# Substitutions in a minibinder against lumazine synthase

The target is 6,7-dimethyl-8-ribityllumazine synthase from Alphaproteobacteria, an enzyme of riboflavin biosynthesis. Its site combines helices and strands, with hydrophobic side chains bordered by charged ones.

Target sequence: METPRIFVAEARFYDDIADALYASVEKEFEGKGYELKRYQVPGVFELPSAFSYAIRAMEMGAAGARYTGFISLGCVIRGETTHYDVVVDETSRALMDLSVKHNLAHGFGMITCENRDQALARAYRDQKDVGGKAARACLKMIELKKQLHLLPR

Starting binder, 74 residues: SADEELDAFFARQLAYLAANKDEIDEPIYEVVRRFLKRKHREARRMSPAEQREVMGGVALMMAGFYLSNGIPPQ

This is the structural model for those sequences.
């Protein structure tokens, strides 16, 4: 049995915000005994597909595709994201459907806001810390799944 | 009955979600609210065993969602 892995899908439309989100995830996982597997997608609309891809790879027994936990990271700013409402609605719904269907230990780290200052405040570890909250949720859900005997995941 | 248990479960999920609305970005709150209502309708057409499976999956997903928002899970 090798080091358990966390699937981290990040939408990197806003590089500095994405960097802040991921930096807090890294900090939360220091010394926890997990390997973070970081995968980048162009935008939040692609996050559910990235999760589906990872789940399918696990089902197929692909080498290295053994994920104990899942983290979704992204940022959607009204007025900068074309079709903001559709993107937020369909991305969130699809991630929730996948989480229910596959019993994912999923930390949800998608920022939705009205402007860039709000996005930065949500991303920074010393403010709202959306990335860190998602990481801590993922860790807690992994522990719950262990207690319920729902591993390996 | 199984349907009464299912209805009570989703009523509790919606009530707790509403009680924590201020901790959740408004567009995300609305998506989750609609999601819970949809899952309830779908599950109402399922067998009692399938209903329990859906309730278990929803409970796990919502716990992760609440923790991601700094909210204690139920």
């Amino acid at each position: 049995m090798e080091t358990p892995r966390i699937f981290v899908a990040e939408a990197r439309f806003y590089d500095d915000i994405a960097d802040a989100l991921y930096a807090s995830v890294e900090k939360e996982f220091e010394g926890k005994g997990y390997e973070l597997k970081r995968y980048q997608v162009p935008g939040v609309f692609e996050l559910p597909s990235a999760f589906s891809y990872a789940i399918r790879a696990m089902e197929m027994g692909a080498a290295g595709a053994r994920y104990t936990g899942f983290i979704s990271l992204g940022c959607v700013i009204r007025g900068e994201t074309t079709h903001y409402d559709v993107v937020v609605d369909e991305t969130s719904r699809a991630l929730m459907d996948l989480s229910v269907k596959h019993n994912l230990a999923h930390g949800f780290g998608m920022i939705t806001c009205e402007n860039r200052d709000q996005a930065l405040a949500r991303a920074y570890r010393d403010q709202k810390d959306v990335g860190g909250k998602a990481a801590r949720a993922c860790l807690k859900m992994i522990e719950l799944k262990k207690q319920l005997h729902l591993l390996p995941r | 009955s199984a349907d009464e248990e299912l209805d009570a479960f989703f009523a509790r999920q919606l009530a707790y979600l509403a009680a924590n609305k201020d901790e959740i970005d408004e567009p995300i709150y609305e998506v989750v609210r609609r999601f819970l209502k949809r899952k309830h309708r779908e599950a109402r057409r399922m067998s009692p065993a399938e209903q329990r499976e859906v309730m278990g999956g929803v409970a796990l997903m919502m716990a992760g969602f609440y923790l991601s928002n700094g909210i204690p899970p139920q």

The binder's second helix lies along target D89, M96, D97 and V100, while its third reaches target V100, F108 and M141. Every structure and binding outcome described here is a computed prediction, not a measurement.

Each round alters the working design, the best binder so far. Substituted residues always belong to the binder.

## Round 1: A2→S and A63→M

Q: A2 in helix 1 has no lasting target contact, and A63 in helix 3 rests against target M141. What follows from A2→S and A63→M?

A: The modelled interaction gets stronger, and both substitutions are kept. M63 reaches target L144 as well as M141. The longer hydrophobic side chain probably explains the gain, since S2 makes no contact, though neither is tested alone.

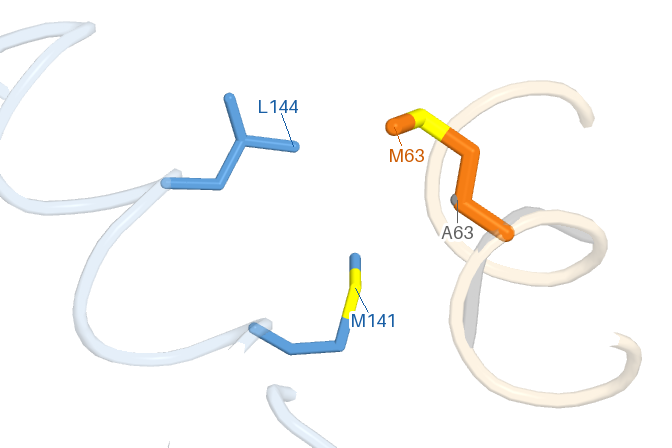
A63→M beside target M141 and L144, with the old side chain gray, the new one orange and target residues blue. Only one of the repeated predictions is pictured each time, with dashes for its possible hydrogen bonds; the text goes by what most predictions agree on, which may be fewer bonds.

## Round 2: D22→A and D25→E

Q: D22 in helix 1 is off the interface. Loop residue D25 hydrogen-bonds to target T112 and forms a salt bridge with R122. How do D22→A and D25→E fare?

A: Predicted binding is about the same, so the working design stands. E25 keeps the salt bridge without the hydrogen bond, suggesting that this bond is dispensable.

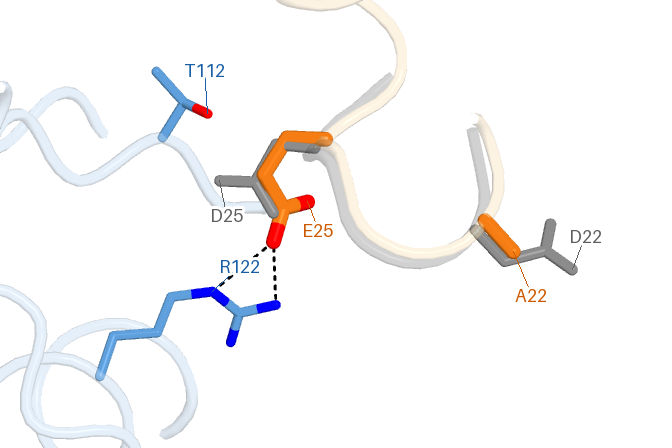
D25→E and D22→A, with target T112 and R122.

## Round 3: R38→V and M61→Y

Q: R38 in helix 2 pairs with target D97, close to the like-charged R93. M61 in helix 3 lies against target M96, S99 and V100. What do R38→V and M61→Y do?

A: The variant is predicted to bind far worse and is dropped. V38 loses the salt bridge, while Y61 keeps methionine's neighbors. The missing charge pair, a rigid ring fitting poorly, or both may be responsible.

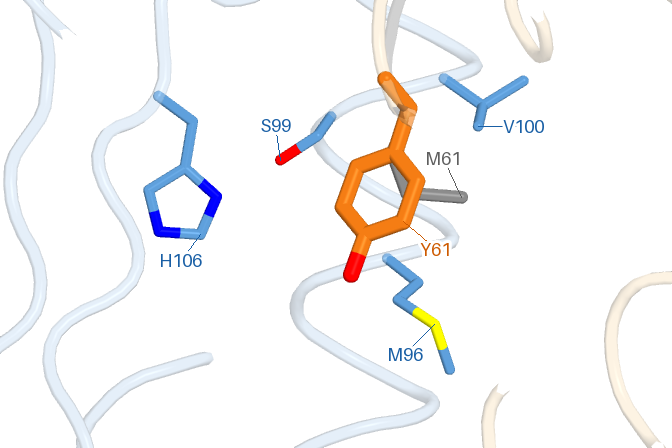
M61→Y among target M96, S99, V100 and H106.

## Round 4: K39→S and G57→S

Q: K39 in helix 2 forms a salt bridge with target D97, and G57 in helix 3 grazes target V100 and N103. Do K39→S and G57→S matter?

A: The prediction hardly moves, and neither is kept. S39 gives up the bridge, while S57 meets target V100 and hydrogen-bonds to N103. These effects may cancel, or both may be small.

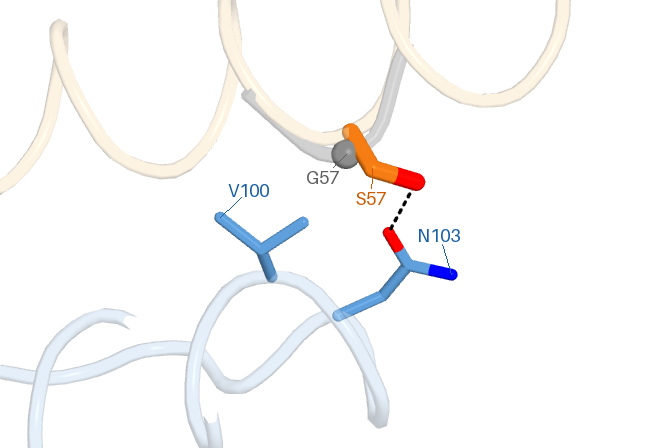
G57→S beside target V100 and N103.

## Round 5: A11→D, D25→E and V31→A

Q: A11 in helix 1 has no target partner, D25 engages target T112 and R122, and V31 in helix 2 touches target D89 and S92. What comes of A11→D, D25→E and V31→A?

A: This combination comes out ahead in the prediction and becomes the working design. D11 makes no contact, E25 retains target R122, and A31 retains target D89. Binder P27, I28 and R38 gain packing against target Y84, V88 and R93, respectively. A smaller residue at 31 may let helix 2 settle closer, although its effect is not isolated.

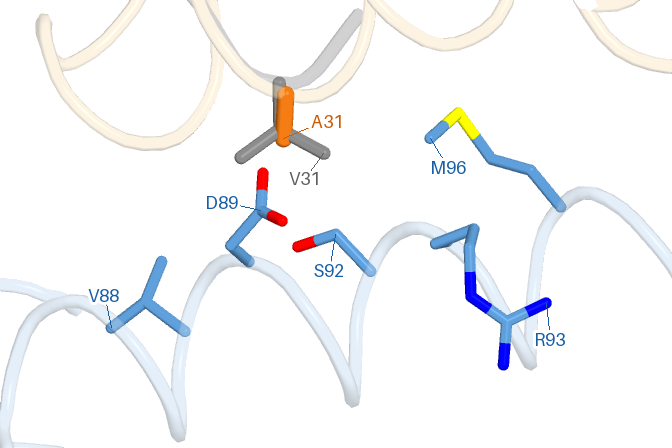
V31→A facing target V88, D89, S92, R93 and M96.

## Round 6: V32→L and L67→D

Q: V32 in helix 2 touches target M96, and L67 in helix 3 nestles among target A137, K140 and M141. What happens with V32→L and L67→D?

A: The pair is expected to hurt greatly and is discarded. The binder can no longer be placed reliably, so its contacts are unknown. Burying a charge in a largely hydrophobic patch is a likely cause, though L32 may contribute.

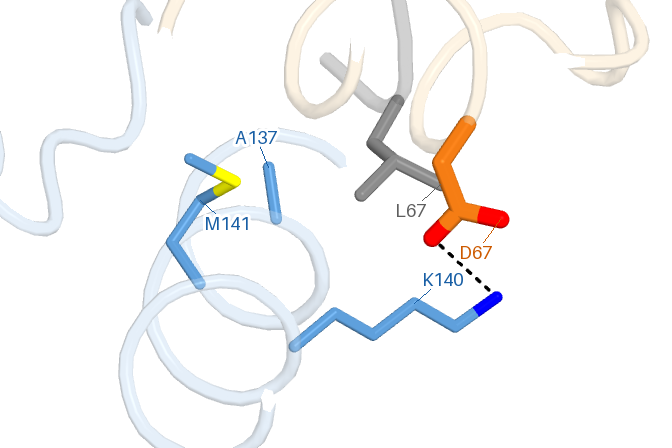
L67→D with target A137, K140 and M141.

## Round 7: I28→E, R38→V and G57→S

Q: I28 in helix 2 contacts target V88 and T112, R38 engages target R93 and D97, and G57 skims target V100 and N103. How do I28→E, R38→V and G57→S compare?

A: The modelled interaction gets much weaker, and none is retained. E28 only brushes target M110 and T112, and V38 loses its partners. S57 repeats its contacts from round 4, so suspicion falls on lost hydrophobic packing at 28 and the lost salt bridge at 38.

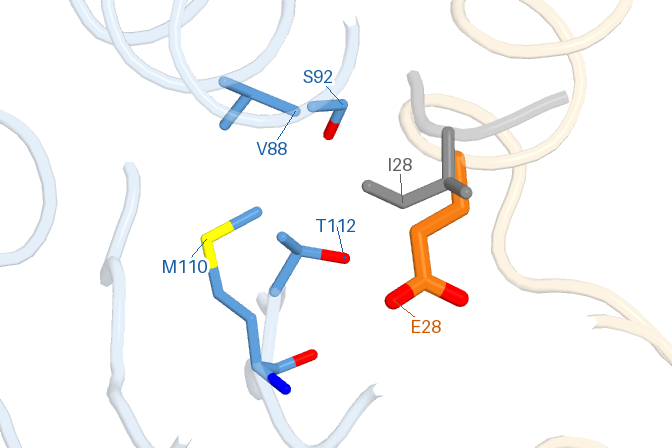
I28→E near target V88, S92, M110 and T112.

## Round 8: E25→D and F35→M

Q: E25 pairs with target R122, while F35 in helix 2 spans target M96, D97 and V100. What is the effect of E25→D and F35→M?

A: The variant falls far behind in the prediction and is set aside. D25 regains its hydrogen bond to target T112, but M35 reaches only target M96, which binder F65 now also touches. Since the two acids behave alike in round 2, losing the broad aromatic ring is the likelier cause.

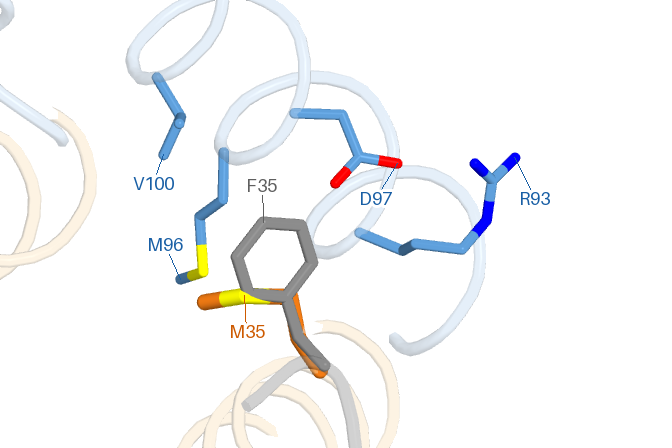
F35→M opposite target R93, M96, D97 and V100.

## Round 9: E25→M and L60→I

Q: E25 holds its salt bridge to target R122, and L60 in helix 3 meets target N103, M141 and L144. Where do E25→M and L60→I lead?

A: Expected binding stays level, and the working design is unchanged. M25 lies against target I111, T112 and R122, while I60 keeps only target N103. New packing in the loop may offset the lost contacts.

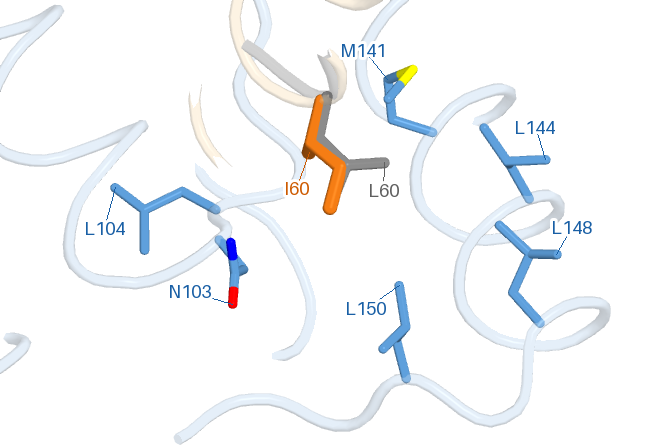
L60→I with target N103, L104, M141, L144, L148 and L150.

## Round 10: F35→L and R38→H

Q: F35 covers target M96, D97 and V100, and R38, a helical turn away, meets target R93 and D97. What about F35→L with R38→H?

A: Binding is predicted to be far worse, so both are dropped. L35 touches target R93, M96 and D97 but misses V100. H38 has no stable partner, and binder V32 loses target M96. Hydrophobicity alone may not suffice at 35, though the lost salt bridge confounds that reading.

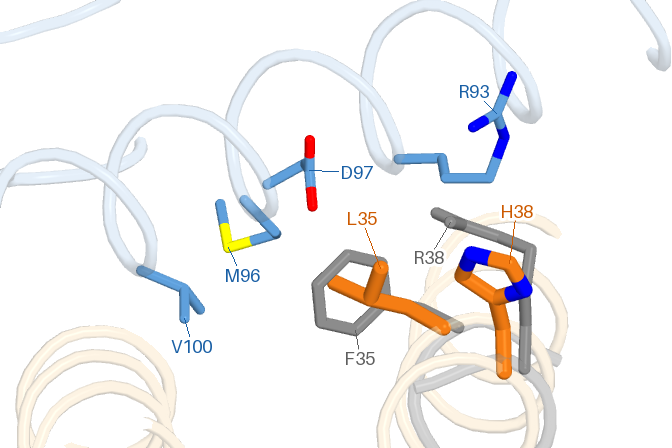
F35→L and R38→H beside target R93, M96, D97 and V100.

## Round 11: V58→H and M61→D

Q: In helix 3, V58 leans on target V100, and M61 on target M96, S99 and V100. How does the interface respond to V58→H and M61→D?

A: The modelled interaction weakens, and neither carries forward. H58 still meets target V100, but D61 loses target S99, and binder I28, F35 and L60 also shed contacts. A carboxylate beside target M96 and V100 probably gives up water without gaining a charged partner.

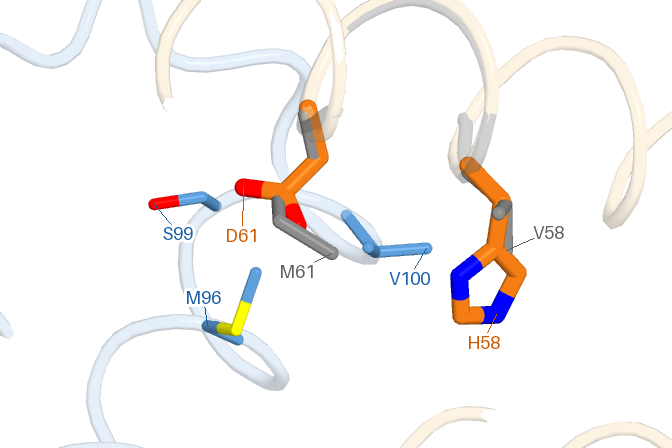
M61→D and V58→H with target M96, S99 and V100.

## Round 12: R34→K, F35→H and M63→A

Q: R34 in helix 2 pairs with target D89, F35 covers target M96, D97 and V100, and M63 touches target M141 and L144. What results from R34→K, F35→H and M63→A?

A: Together they are expected to hurt badly, and all are rejected. K34 preserves the salt bridge, but H35 loses target V100 and A63 loses target L144. Reduced hydrophobic coverage plausibly outweighs the new hydrogen bonds from binder E25 to target T112.

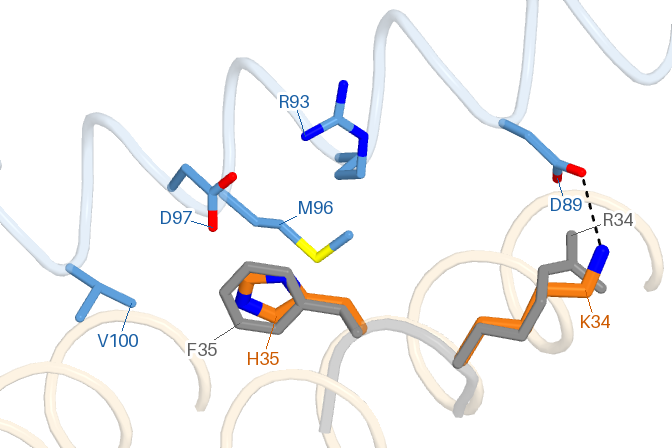
F35→H and R34→K near target D89, R93, M96, D97 and V100.

## Round 13: E25→D and M63→I

Q: E25 pairs with target R122, and M63 sits against target M141 and L144. Do E25→D and M63→I shift the balance?

A: The prediction is roughly a tie, leaving the working design in place. D25 adds hydrogen bonds to target T112, and I63 keeps methionine's partners. Either hydrophobic side chain seems adequate at 63, and the tolerance of D25 further implicates F35→M in round 8.

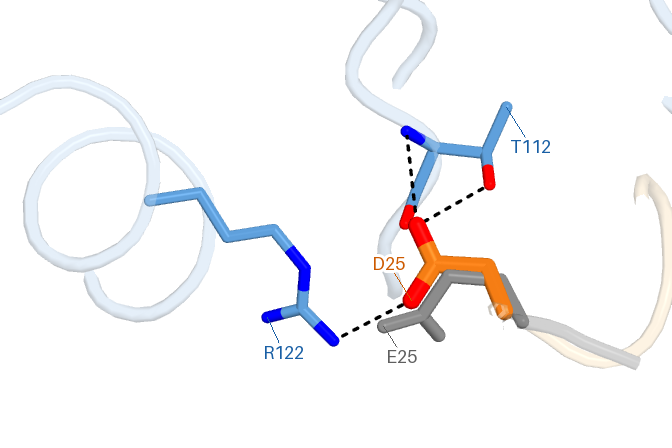
E25→D beside target T112 and R122.

## Round 14: V54→E and N69→Q

Q: In helix 3, V54 grazes target V100, and N69 has no lasting target contact. What do V54→E and N69→Q bring?

A: The variant is predicted to bind better, and both join the working design. E54 still only grazes target V100, Q69 brushes target F108 and K133, and binder I28 loses target V88. These contacts do not explain the gain.

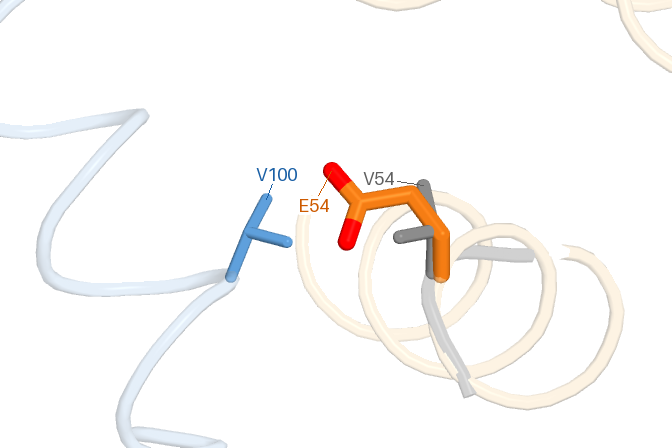
V54→E near target V100.

## Round 15: A31→I and L60→P

Q: A31 touches target D89, and L60 now rests on target M141 and L144. How do A31→I and L60→P turn out?

A: They come out behind in the prediction and are not adopted. I31 reaches target V88, D89 and S92, but binder P27 loses target Y84. P60 scarcely meets target M141, which binder L67 loses. Proline may distort helix 3, and bulk at 31 may displace helix 2.

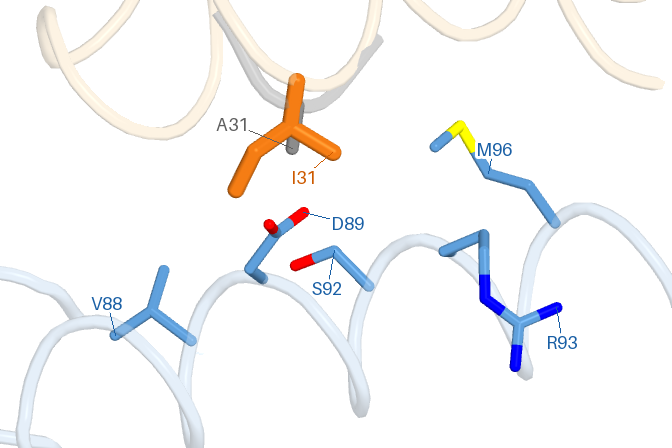
A31→I facing target V88, D89, S92, R93 and M96.

## Round 16: K21→R, D22→A and G56→A

Q: K21 and D22 in helix 1 and G56 in helix 3 all lack stable target contacts. What changes with K21→R, D22→A and G56→A?

A: Computed binding is essentially unchanged, and none is kept. Binder P27 gains target V88, but the new side chains remain off the interface, which probably explains the indifference.

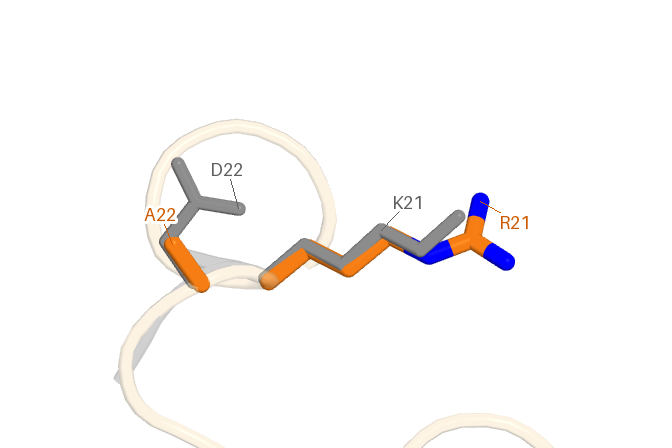
K21→R and D22→A, with no target residue near enough to draw.

## Round 17: F65→L and Q69→V

Q: F65 in helix 3 lies against target F108, while Q69 skims target F108 and K133. What should we expect from F65→L and Q69→V?

A: The modelled interaction holds about steady, and the working design stays. L65 still contacts target F108, and V69 just reaches target K133. An aromatic ring appears unnecessary at 65.

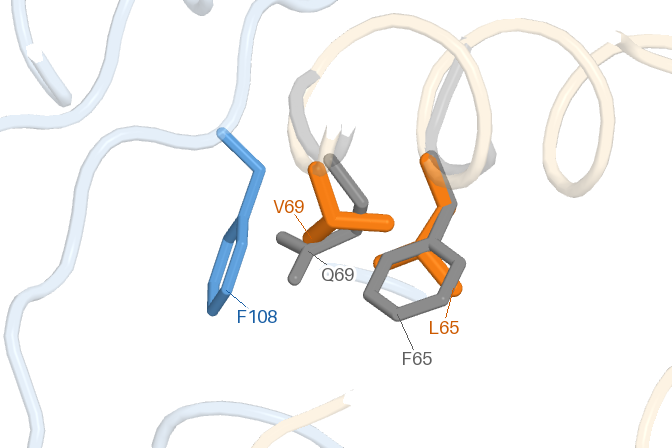
F65→L and Q69→V beside target F108.

## Round 18: I28→Q, V32→L and R38→E

Q: I28 now contacts target F108 and T112, V32 meets target M96, and R38 lies against the like-charged target R93. How do I28→Q, V32→L and R38→E perform?

A: This variant is predicted to bind worse and is dropped. Q28 keeps target T112 and hydrogen-bonds to S92 but loses F108. L32 retains target M96, and E38 forms a salt bridge with target R93. The polar gains may fail to repay lost hydrophobic packing at 28 or crowding at 32.

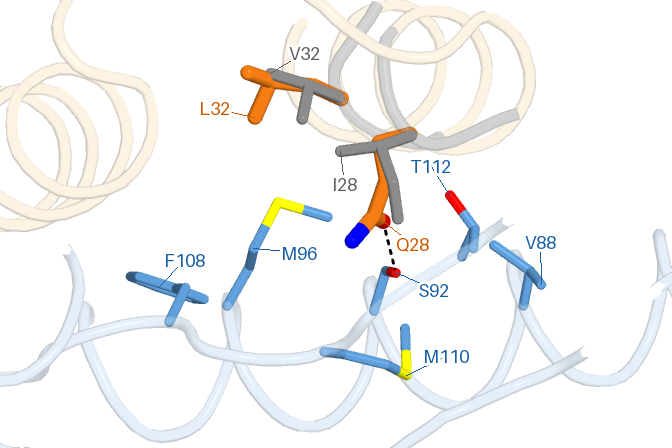
I28→Q and V32→L among target V88, S92, M96, F108, M110 and T112.

## Round 19: V58→R and L67→Y

Q: V58 touches target V100, and L67 sits among target A137, K140 and M141. What follows from V58→R and L67→Y?

A: The pair comes out far behind in the prediction and is discarded. Both new residues keep the old partners, but binder F35 loses target V100, and binder L60 loses target M141 and L144. The larger side chains may prop the surfaces apart.

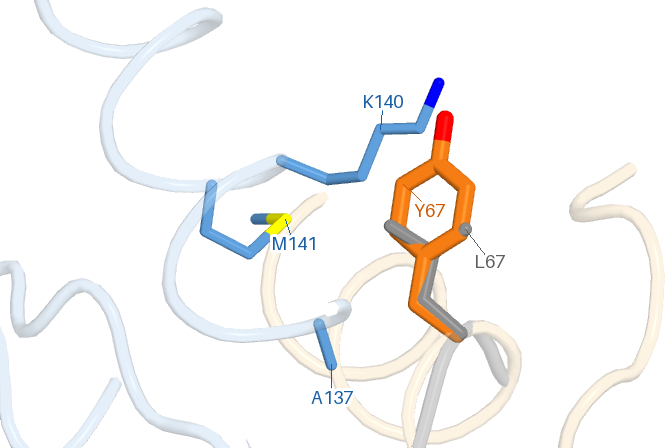
L67→Y beside target A137, K140 and M141.

## The resulting design

The best design is that of round 14, predicted to bind far better than the start, with a confidently modelled interface. It carries A2→S, A11→D, D25→E, V31→A, V54→E, A63→M and N69→Q.

Final sequence: SSDEELDAFFDRQLAYLAANKDEIEEPIYEAVRRFLKRKHREARRMSPAEQREEMGGVALMMMGFYLSQGIPPQ

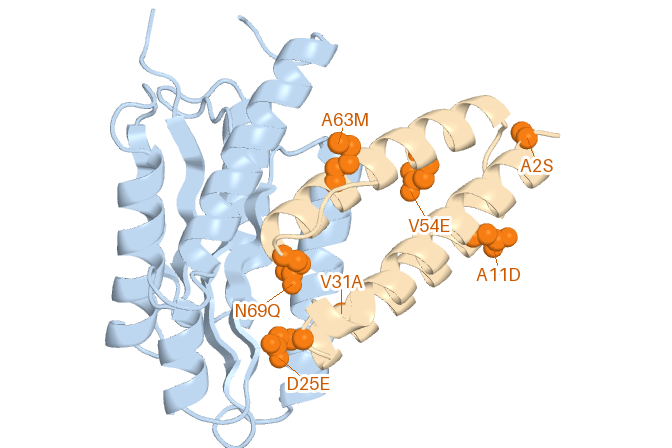
The whole final complex, with the target pale blue, the binder pale orange and side chains that differ from the start as orange spheres.

## What this target wants

The predictions favor closely fitted hydrophobic side chains on two binder helices, although grouped substitutions make each position's role an inference.

On helix 2, they favor phenylalanine at 35 across target M96 and V100, isoleucine at 28 against target F108 and T112, and compact residues at 31 and 32. Arginine at 38 seems worth keeping, since every variant replacing it is predicted to bind worse, always alongside other changes.

On helix 3, they favor valine at 58 and methionine at 61 around target V100. Leucines at 60 and 67, with methionine or isoleucine at 63, cover the patch around target M141.

At the edges, binder E25, R34 and K39 pair with target R122, D89 and D97, respectively, though 25 and 39 appear tolerant of change. The predictions disfavor variants that put charged or polar groups at 28, 61 or 67, bulky replacements at 58, 61 or 67, proline at 60, or smaller side chains at 35.